Side-chain replacements in a minibinder against a lipocalin-like protein

The target was a lipocalin-like domain-containing protein from Prevotellaceae.

Target sequence: MKKTAILTLFLGLFATCCFAQEERKAFSGYIYNDEFETYLRINFYDQDVTIPGQDLYGELPGYLGKKNNSFCWVITSCKIKSENEAEMQLINDFGSEDLTATLIRKNDSTYILRQDEGSTLKVPRKGKWAKLPKTLEFKRNVK

Starting binder sequence: GPVAGLTDDERTQVRKLLAQLLRTSREISDLKAEFERARSPADKERIQAQIFARVIEIYRPLAAAAAGQ

Structure prediction before any mutation:
Amino acid sequence: MKKTAILTLFLGLFATCCFAQEERKAFSGYIYNDEFETYLRINFYDQDVTIPGQDLYGELPGYLGKKNNSFCWVITSCKIKSENEAEMQLINDFGSEDLTATLIRKNDSTYILRQDEGSTLKVPRKGKWAKLPKTLEFKRNVK
Amino acid sequence: GPVAGLTDDERTQVRKLLAQLLRTSREISDLKAEFERARSPADKERIQAQIFARVIEIYRPLAAAAAGQ
């Protein structure tokens, strides 16, 4: 009974630590931009992200989504270059446009998405397509 | 998963081709509709495997042609 209770607490602690550790990993989690209402949901380590409502692709490095919208850009590949830099390739969910981009971690709560080669990232905004700037700041909630 | 036996480069290209075929191929878009209507995880997994098998089947000749040039 005591050994079972200790093991349960230990497993609970490990699960909590793993969840918190994964959330704090540089290229795993959820980062967002309020101006364009767009976000990145990523895990470049396990590459186990599924797109809500488009689970056909299975597990992926991640996607760029739009708040309250089914539109997305699929992250087809990623490469972690350092603790502060990762490269990725994206294609829109219509398969008509693709690009390479770099995700730069400035600190625990601030990331820069830089578009490199190919098409321009776009998201729906006010009934039209809005191009994202070549560099765009994304935030992460620390708590 | 459906791309587990592919290299990283092949995986990238197959994912890109799937996105393109969802827009341009009636066959692939019909299979996607079947996938979305599937009611069990086993049926979803079977249809997903069918879609990826088909996309890989289309991909391999294209990859071979590019490499042969």
């Amino acid at each position: 009974m005591k050994k079972t209770a200790i093991l349960t607490l230990f497993l609970g602690l490990f699960a909590t630590c793993c969840f918190a550790q994964e959330e704090r990993k540089a290229f795993s989690g959820y980062i967002y931009n309020d101006e364009f209402e767009t976000y990145l949901r990523i895990n470049f380590y396990d590459q186990d992200v599924t797109i809500p409502g488009q689970d056909l692709y299975g597990e992926l490095p991640g996607y760029l989504g739009k708040k309250n919208n089914s539109f997305c850009w699929v992250i087809t590949s990623c490469k972690i270059k350092s603790e502060n830099e990762a490269e990725m390739q994206l294609i829109n969910d219509f398969g008509s446009e693709d690009l390479t981009a770099t995700l730069i971690r400035k600190n625990d709560s601030t990331y820069i998405l830089r578009q490199d080669e190919g098409s321009t990232l776009k998201v729906p905004r006010k009934g039209k397509w809005a191009k994202l700037p070549k560099t765009l700041e994304f935030k992460r909630n620390v708590k | 998963g459906p791309v587990a036996g592919l290299t990283d480069d092949e995986r990238t290209q197959v994912r890109k081709l799937l996105a393109q075929l969802l827009r341009t191929s009636r066959e692939i878009s019909d299979l996607k509709a079947e996938f979305e209507r599937a009611r069990s995880p086993a049926d979803k997994e079977r249809i997903q495997a069918q879609i990826f098998a088909r996309v890989i089947e289309i991909y391999r000749p294209l990859a071979a042609a590019a490499a042969g040039q």

All structures, and all judgements of whether binding rose, fell or held, were computed rather than measured.

The first candidate, Ala19→Leu + Phe35→Tyr + Lys44→Arg, greatly reduced predicted affinity. Ala19, on the binder's first helix, had rested against target Tyr57 and Ile91, whereas leucine met Tyr57 and Asp93. On the same helix, Lys16 lost its salt bridge to target Asp98 and Arg23 its hydrogen bond to the target Phe94 backbone, suggesting that the added bulk displaced the helix. Binder Tyr35 kept phenylalanine's contacts, and Arg44 made no lasting ones.

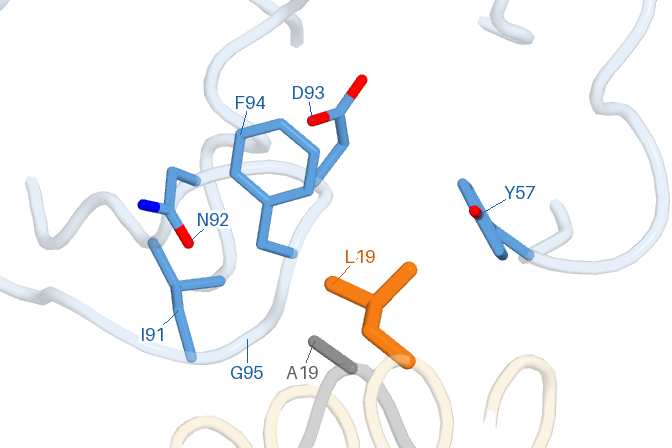
Ala19→Leu near target Tyr57, Ile91 and Asp93, with the old side chain gray, the new one orange and target residues blue. Each close-up shows one of several predicted models, with close polar atoms joined by dashes; some don't hold up in repeat predictions, and the text doesn't count them.

Following Leu18→Lys + Lys32→Arg + Phe52→Asp, modelled binding was much reduced. Binder Leu18 and Phe52, from the first and third helices, had both lain against target Tyr57. Lysine kept that contact and bonded to the target Leu56 backbone, but aspartate disengaged. Binder position 32 still touched target Leu56, so the likelier cost was placing charges around a largely hydrophobic patch.

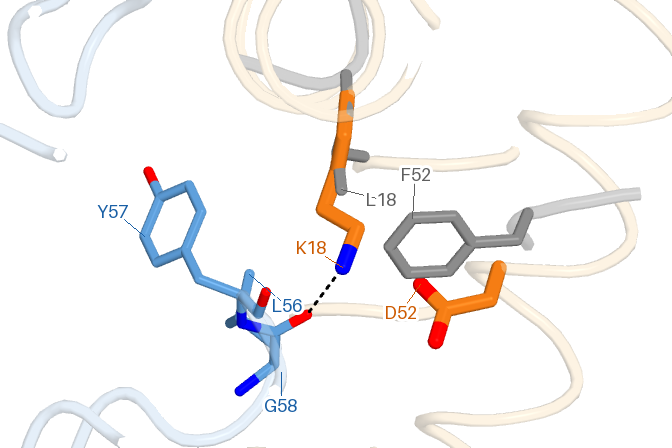
Leu18→Lys + Phe52→Asp beside target Leu56, Tyr57 and Gly58.

Applied to the starting binder, Arg15→Glu + Arg23→Pro + Phe35→Tyr was predicted to be highly detrimental. No reliable complex emerged. Binder Arg15 had donated hydrogen bonds to the backbone of target Glu59 and Thr76, a role glutamate's side chain cannot fill, and proline may have distorted the first helix.

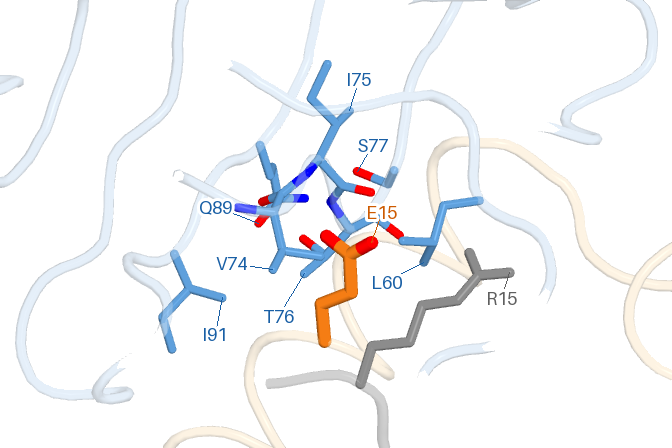
Arg15→Glu, superposed on the earlier pose, near target Leu60, Thr76 and Ile91.

The Thr12→Asp + Leu18→Val + Lys44→Asn candidate was computed to be a far weaker binder, and its placement was uncertain. Aspartate put a charge where binder Thr12 had fitted against target Thr76 and Ser77, while the shorter valine may have fallen short of target Leu56 and Tyr57.

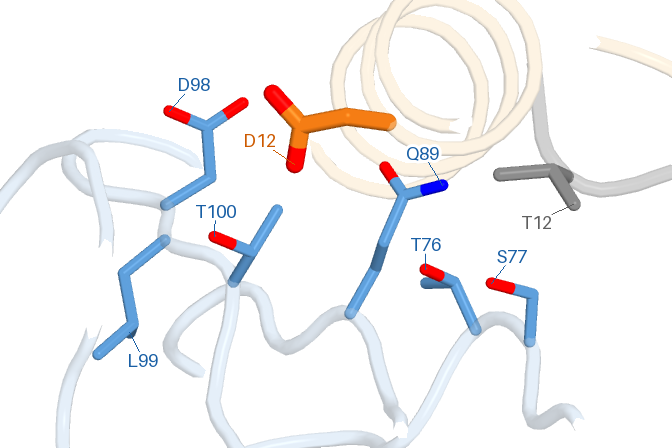
Thr12→Asp, superposed on the earlier pose, near target Thr76, Ser77 and Gln89.

The Thr12→Ser + Phe35→Tyr replacements lowered predicted affinity. Serine gained hydrogen bonds to target Thr76 and Gln89, and tyrosine, on the second helix, gained one to target Asp55. However, binder Ala19 parted from target Ile91, and binder Leu22 from target Tyr57. The new polar bonds apparently did not repay the lost hydrophobic packing.

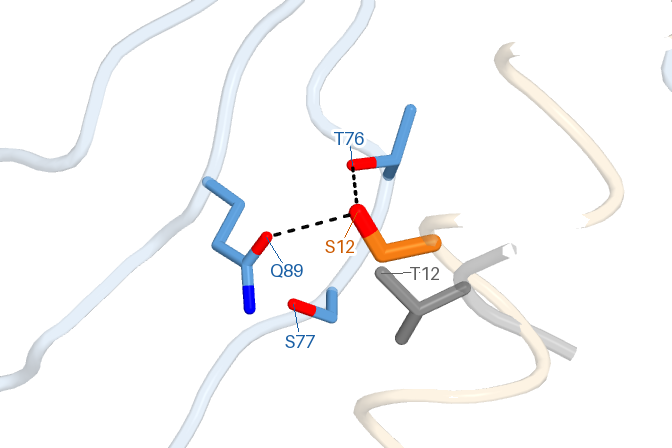
Thr12→Ser beside target Thr76, Ser77 and Gln89.

After Arg15→Ala + Arg23→Leu + Phe35→Arg, computed binding fell steeply, and no dependable arrangement was found. Neither alanine nor leucine could reproduce the arginines' hydrogen bonds to the target backbone, and a charged side chain probably suited target Leu56 less well than the ring of binder Phe35.

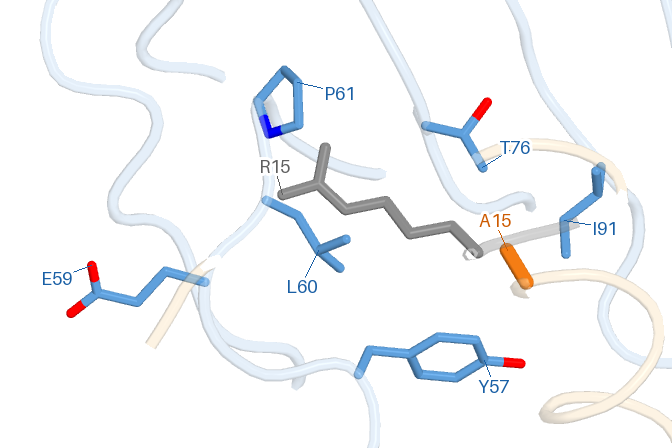
Arg15→Ala near target Glu59, Leu60 and Thr76.

Ala19→Arg + Arg23→Gly + Phe35→Tyr was predicted to be very harmful to binding. The binder could not be placed reliably. Arginine was plausibly too large for the space beside target Tyr57 and Ile91, while glycine, a poor helix former, removed the side chain that had reached target Phe94.

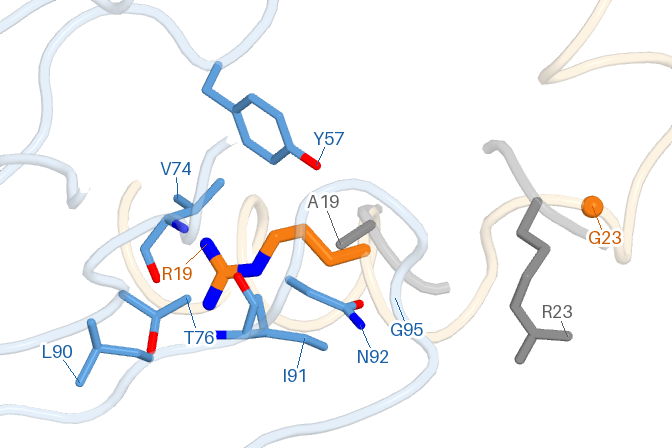
Ala19→Arg + Arg23→Gly, superposed on the earlier pose, near target Tyr57, Ile91 and Gly95.

The Lys44→Arg + Phe52→Trp candidate, again built from the starting design, was expected to bind far more weakly. On the third helix, arginine formed a salt bridge with target Asp55, which lysine had only grazed, and tryptophan bonded to the target Leu56 backbone while staying against Tyr57. Binder Ala19 lost its packing, but the contacts did not clearly explain so large a decline.

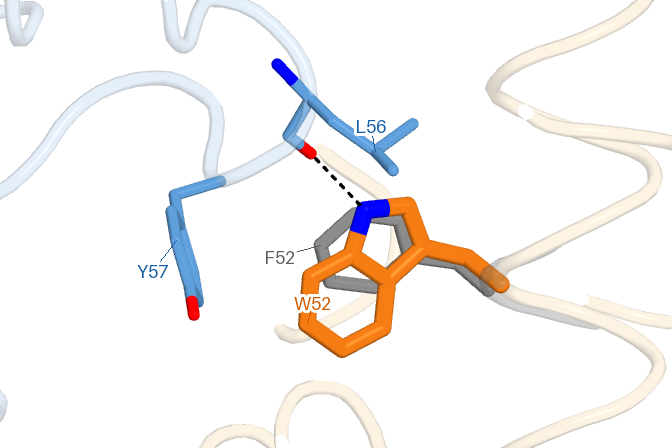
Phe52→Trp beside target Leu56 and Tyr57.

The Arg15→Val + Phe35→Tyr + Glu36→Arg replacements enhanced predicted affinity, and all three were carried forward in the best design so far. Valine exchanged arginine's backbone hydrogen bonds for packing against target Tyr57, Thr76 and Ile91, a surface that plausibly welcomed a nonpolar group. Binder Tyr35 bonded to target Asp55, and binder Arg36 to the target Gly53 backbone, where glutamate had made no lasting contact. Binder Asp9 and Thr12 also gained hydrogen bonds, to target Gln89 and Thr76 respectively, although they had done so in the preceding candidate too. No single replacement could be credited.

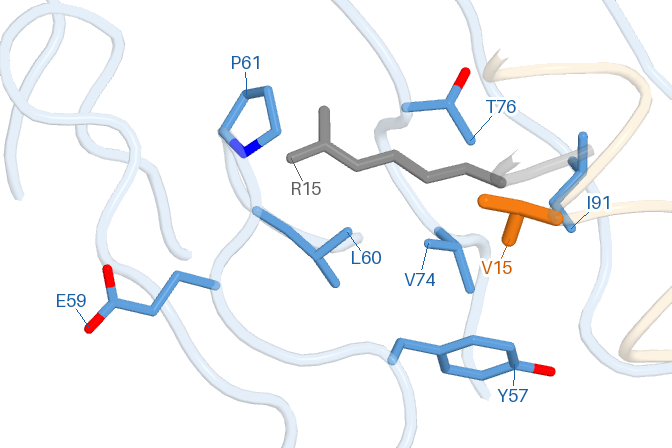
Arg15→Val among target Tyr57, Thr76 and Ile91.

Following Leu18→Val + Ala19→Leu + Ile51→Val in this new background, modelled binding was sharply reduced. Binder Val18 no longer reached target Tyr57, though Val51 still touched target Leu56. Binder Leu19 met target Tyr57, Val74 and Asp93, while binder Val15 lost target Tyr57 and Ile91, as though the leucine had crowded out its neighbour one helical turn away.

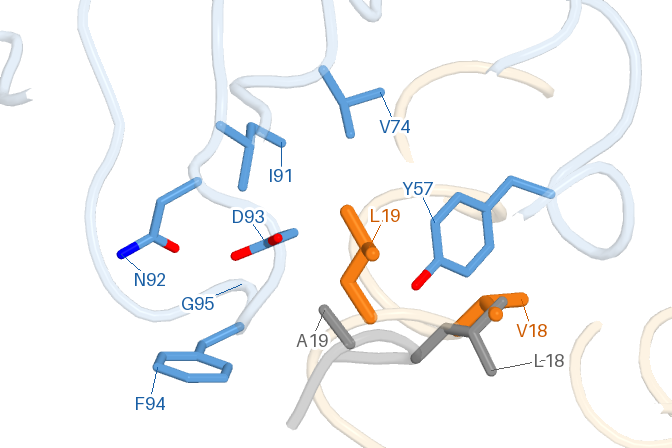
Ala19→Leu + Leu18→Val near target Tyr57, Val74 and Asp93.

Applied to the best design so far, Leu18→Lys + Leu22→Ala + Tyr35→Lys was predicted to be strongly detrimental. No trustworthy complex was obtained. The three original side chains had together covered target Leu56 and Tyr57, and shortening one while charging the others probably dismantled that hydrophobic cover.

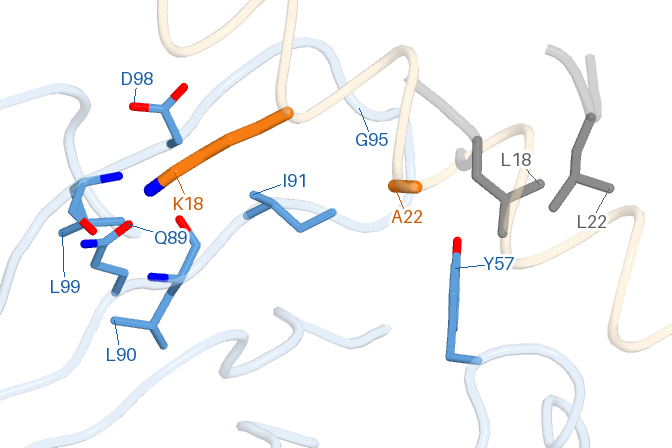
Leu22→Ala + Leu18→Lys, superposed on the earlier pose, near target Tyr57 and Ile91.

The Val15→Tyr + Tyr35→Phe candidate was computed to be the stronger binder and became the best design so far. Binder Tyr15 lay against target Tyr57, Leu60 and Thr76 and hydrogen-bonded to the Tyr57 backbone, seemingly combining nonpolar packing like valine's with a polar anchor like arginine's. Restored binder Phe35 gave up the hydrogen bond to target Asp55 but still contacted Asp55 and Leu56. That bond thus appeared dispensable, although the two replacements were not tested separately.

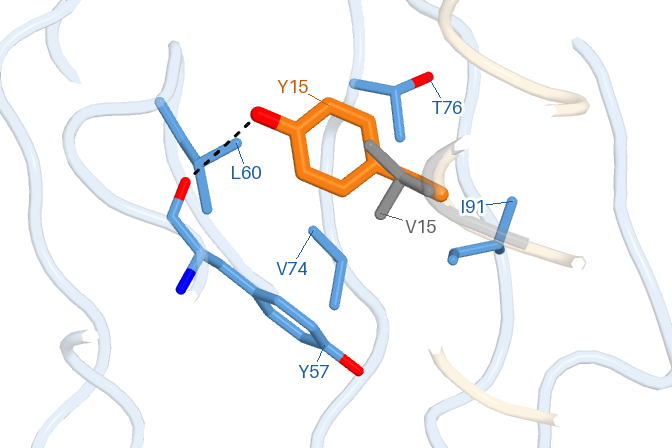
Val15→Tyr among target Tyr57, Leu60 and Thr76.

The Asp9→Asn + Gln48→Arg replacements were roughly neutral for predicted affinity and were not retained. Asparagine preserved the hydrogen bond to target Gln89. Arginine kept glutamine's bond to the target Leu56 backbone and added one to that of Asp55, while binder Ile51 lost target Leu56, so gain and loss may have cancelled.

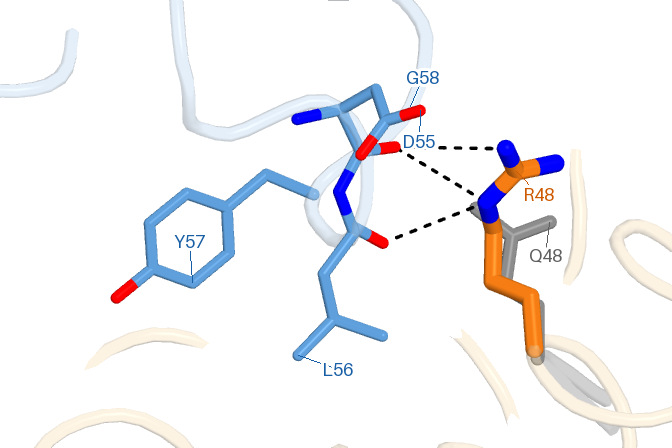
Gln48→Arg beside target Asp55, Leu56 and Gly58.

With Leu18→Trp + Phe52→Trp, predicted binding was greatly diminished. Binder Trp18 touched target Leu56 as well as Tyr57, whereas binder Trp52 made no lasting contact where phenylalanine had brushed both. These modest changes did not explain the outcome, though two bulky rings may have strained the packing between the binder's helices.

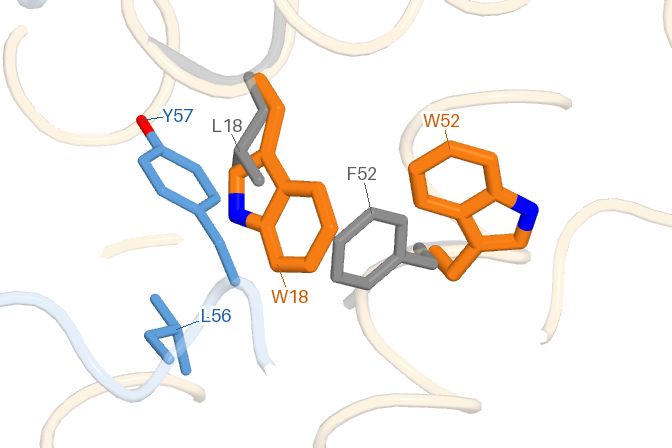
Leu18→Trp + Phe52→Trp beside target Leu56 and Tyr57.

Gln13→Tyr + Lys16→Asn + Gln20→Ile was predicted to be severely detrimental. Binder Lys16 had stretched across target Ile91, Gly95 and Glu97 and paired with Asp98, and binder Gln20 had bonded to the target Gly95 backbone. None of the new side chains engaged the target, and binder Tyr15 lost its hydrogen bond. Asparagine presumably lacked the reach and charge for this acidic stretch, and isoleucine's side chain cannot donate a hydrogen bond.

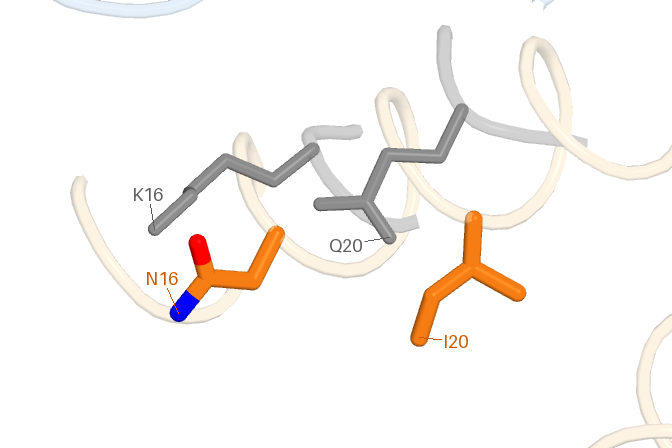
Lys16→Asn + Gln20→Ile, with the old binder superposed on the new pose and no target residue near enough to draw.

The Thr12→Ser + Phe35→His + Phe52→Pro candidate was modelled as much weaker than the best design so far. Serine lost threonine's hydrogen bonds to target Thr76 and Gln89, and the more polar histidine left target Asp55 and Leu56. Proline may have disrupted the third helix, where binder Gln48 lost its bond to the target backbone.

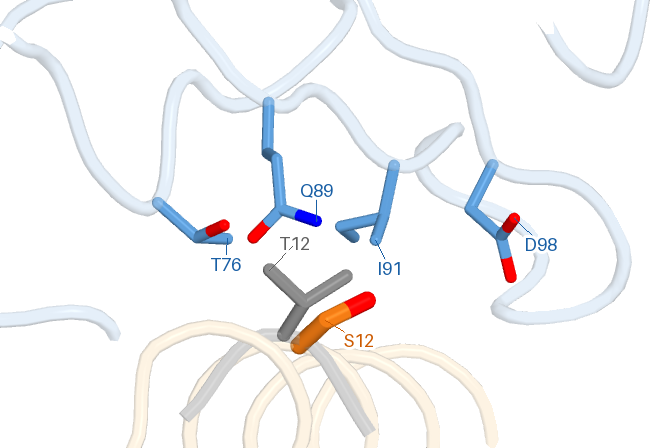
Thr12→Ser near target Thr76, Gln89, Ile91 and Asp98.

The best design overall therefore came from the Val15→Tyr + Tyr35→Phe candidate and differed from the start by Arg15→Tyr + Glu36→Arg. It was predicted to bind far better than the starting design, with a confidently modelled interface, although binder Arg36 was not among its final contacts.

Final binder sequence: GPVAGLTDDERTQVYKLLAQLLRTSREISDLKAEFRRARSPADKERIQAQIFARVIEIYRPLAAAAAGQ

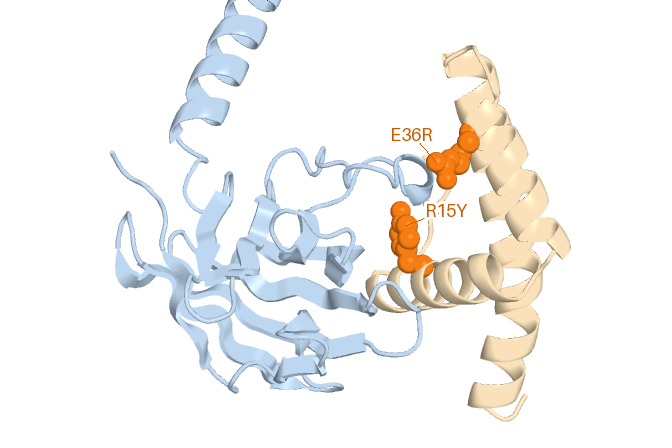
The final complex, with the target pale blue, the binder pale orange and side chains that differ from the start as orange spheres.

Taken together, the predictions favored a hydrophobic cover over target Leu56 and Tyr57, supplied by binder Leu18, Leu22, Phe35 and Ile51, with a hydrogen-bond donor at binder position 48. Along the binder's first helix, they favored a residue at 15 that both packs and hydrogen-bonds, as tyrosine did; lysine at 16, opposite target Asp98; polar groups at 9 and 12 for target Gln89 and Thr76; and long donors at 20 and 23 for the backbone of target Gly95 and Phe94. They disfavored enlarging binder Ala19, charging or resizing Leu18 and Phe52, putting proline or glycine in the helices, and adding hydrogen bonds at the expense of packing. Because every candidate combined replacements, these preferences for individual positions remained inferences.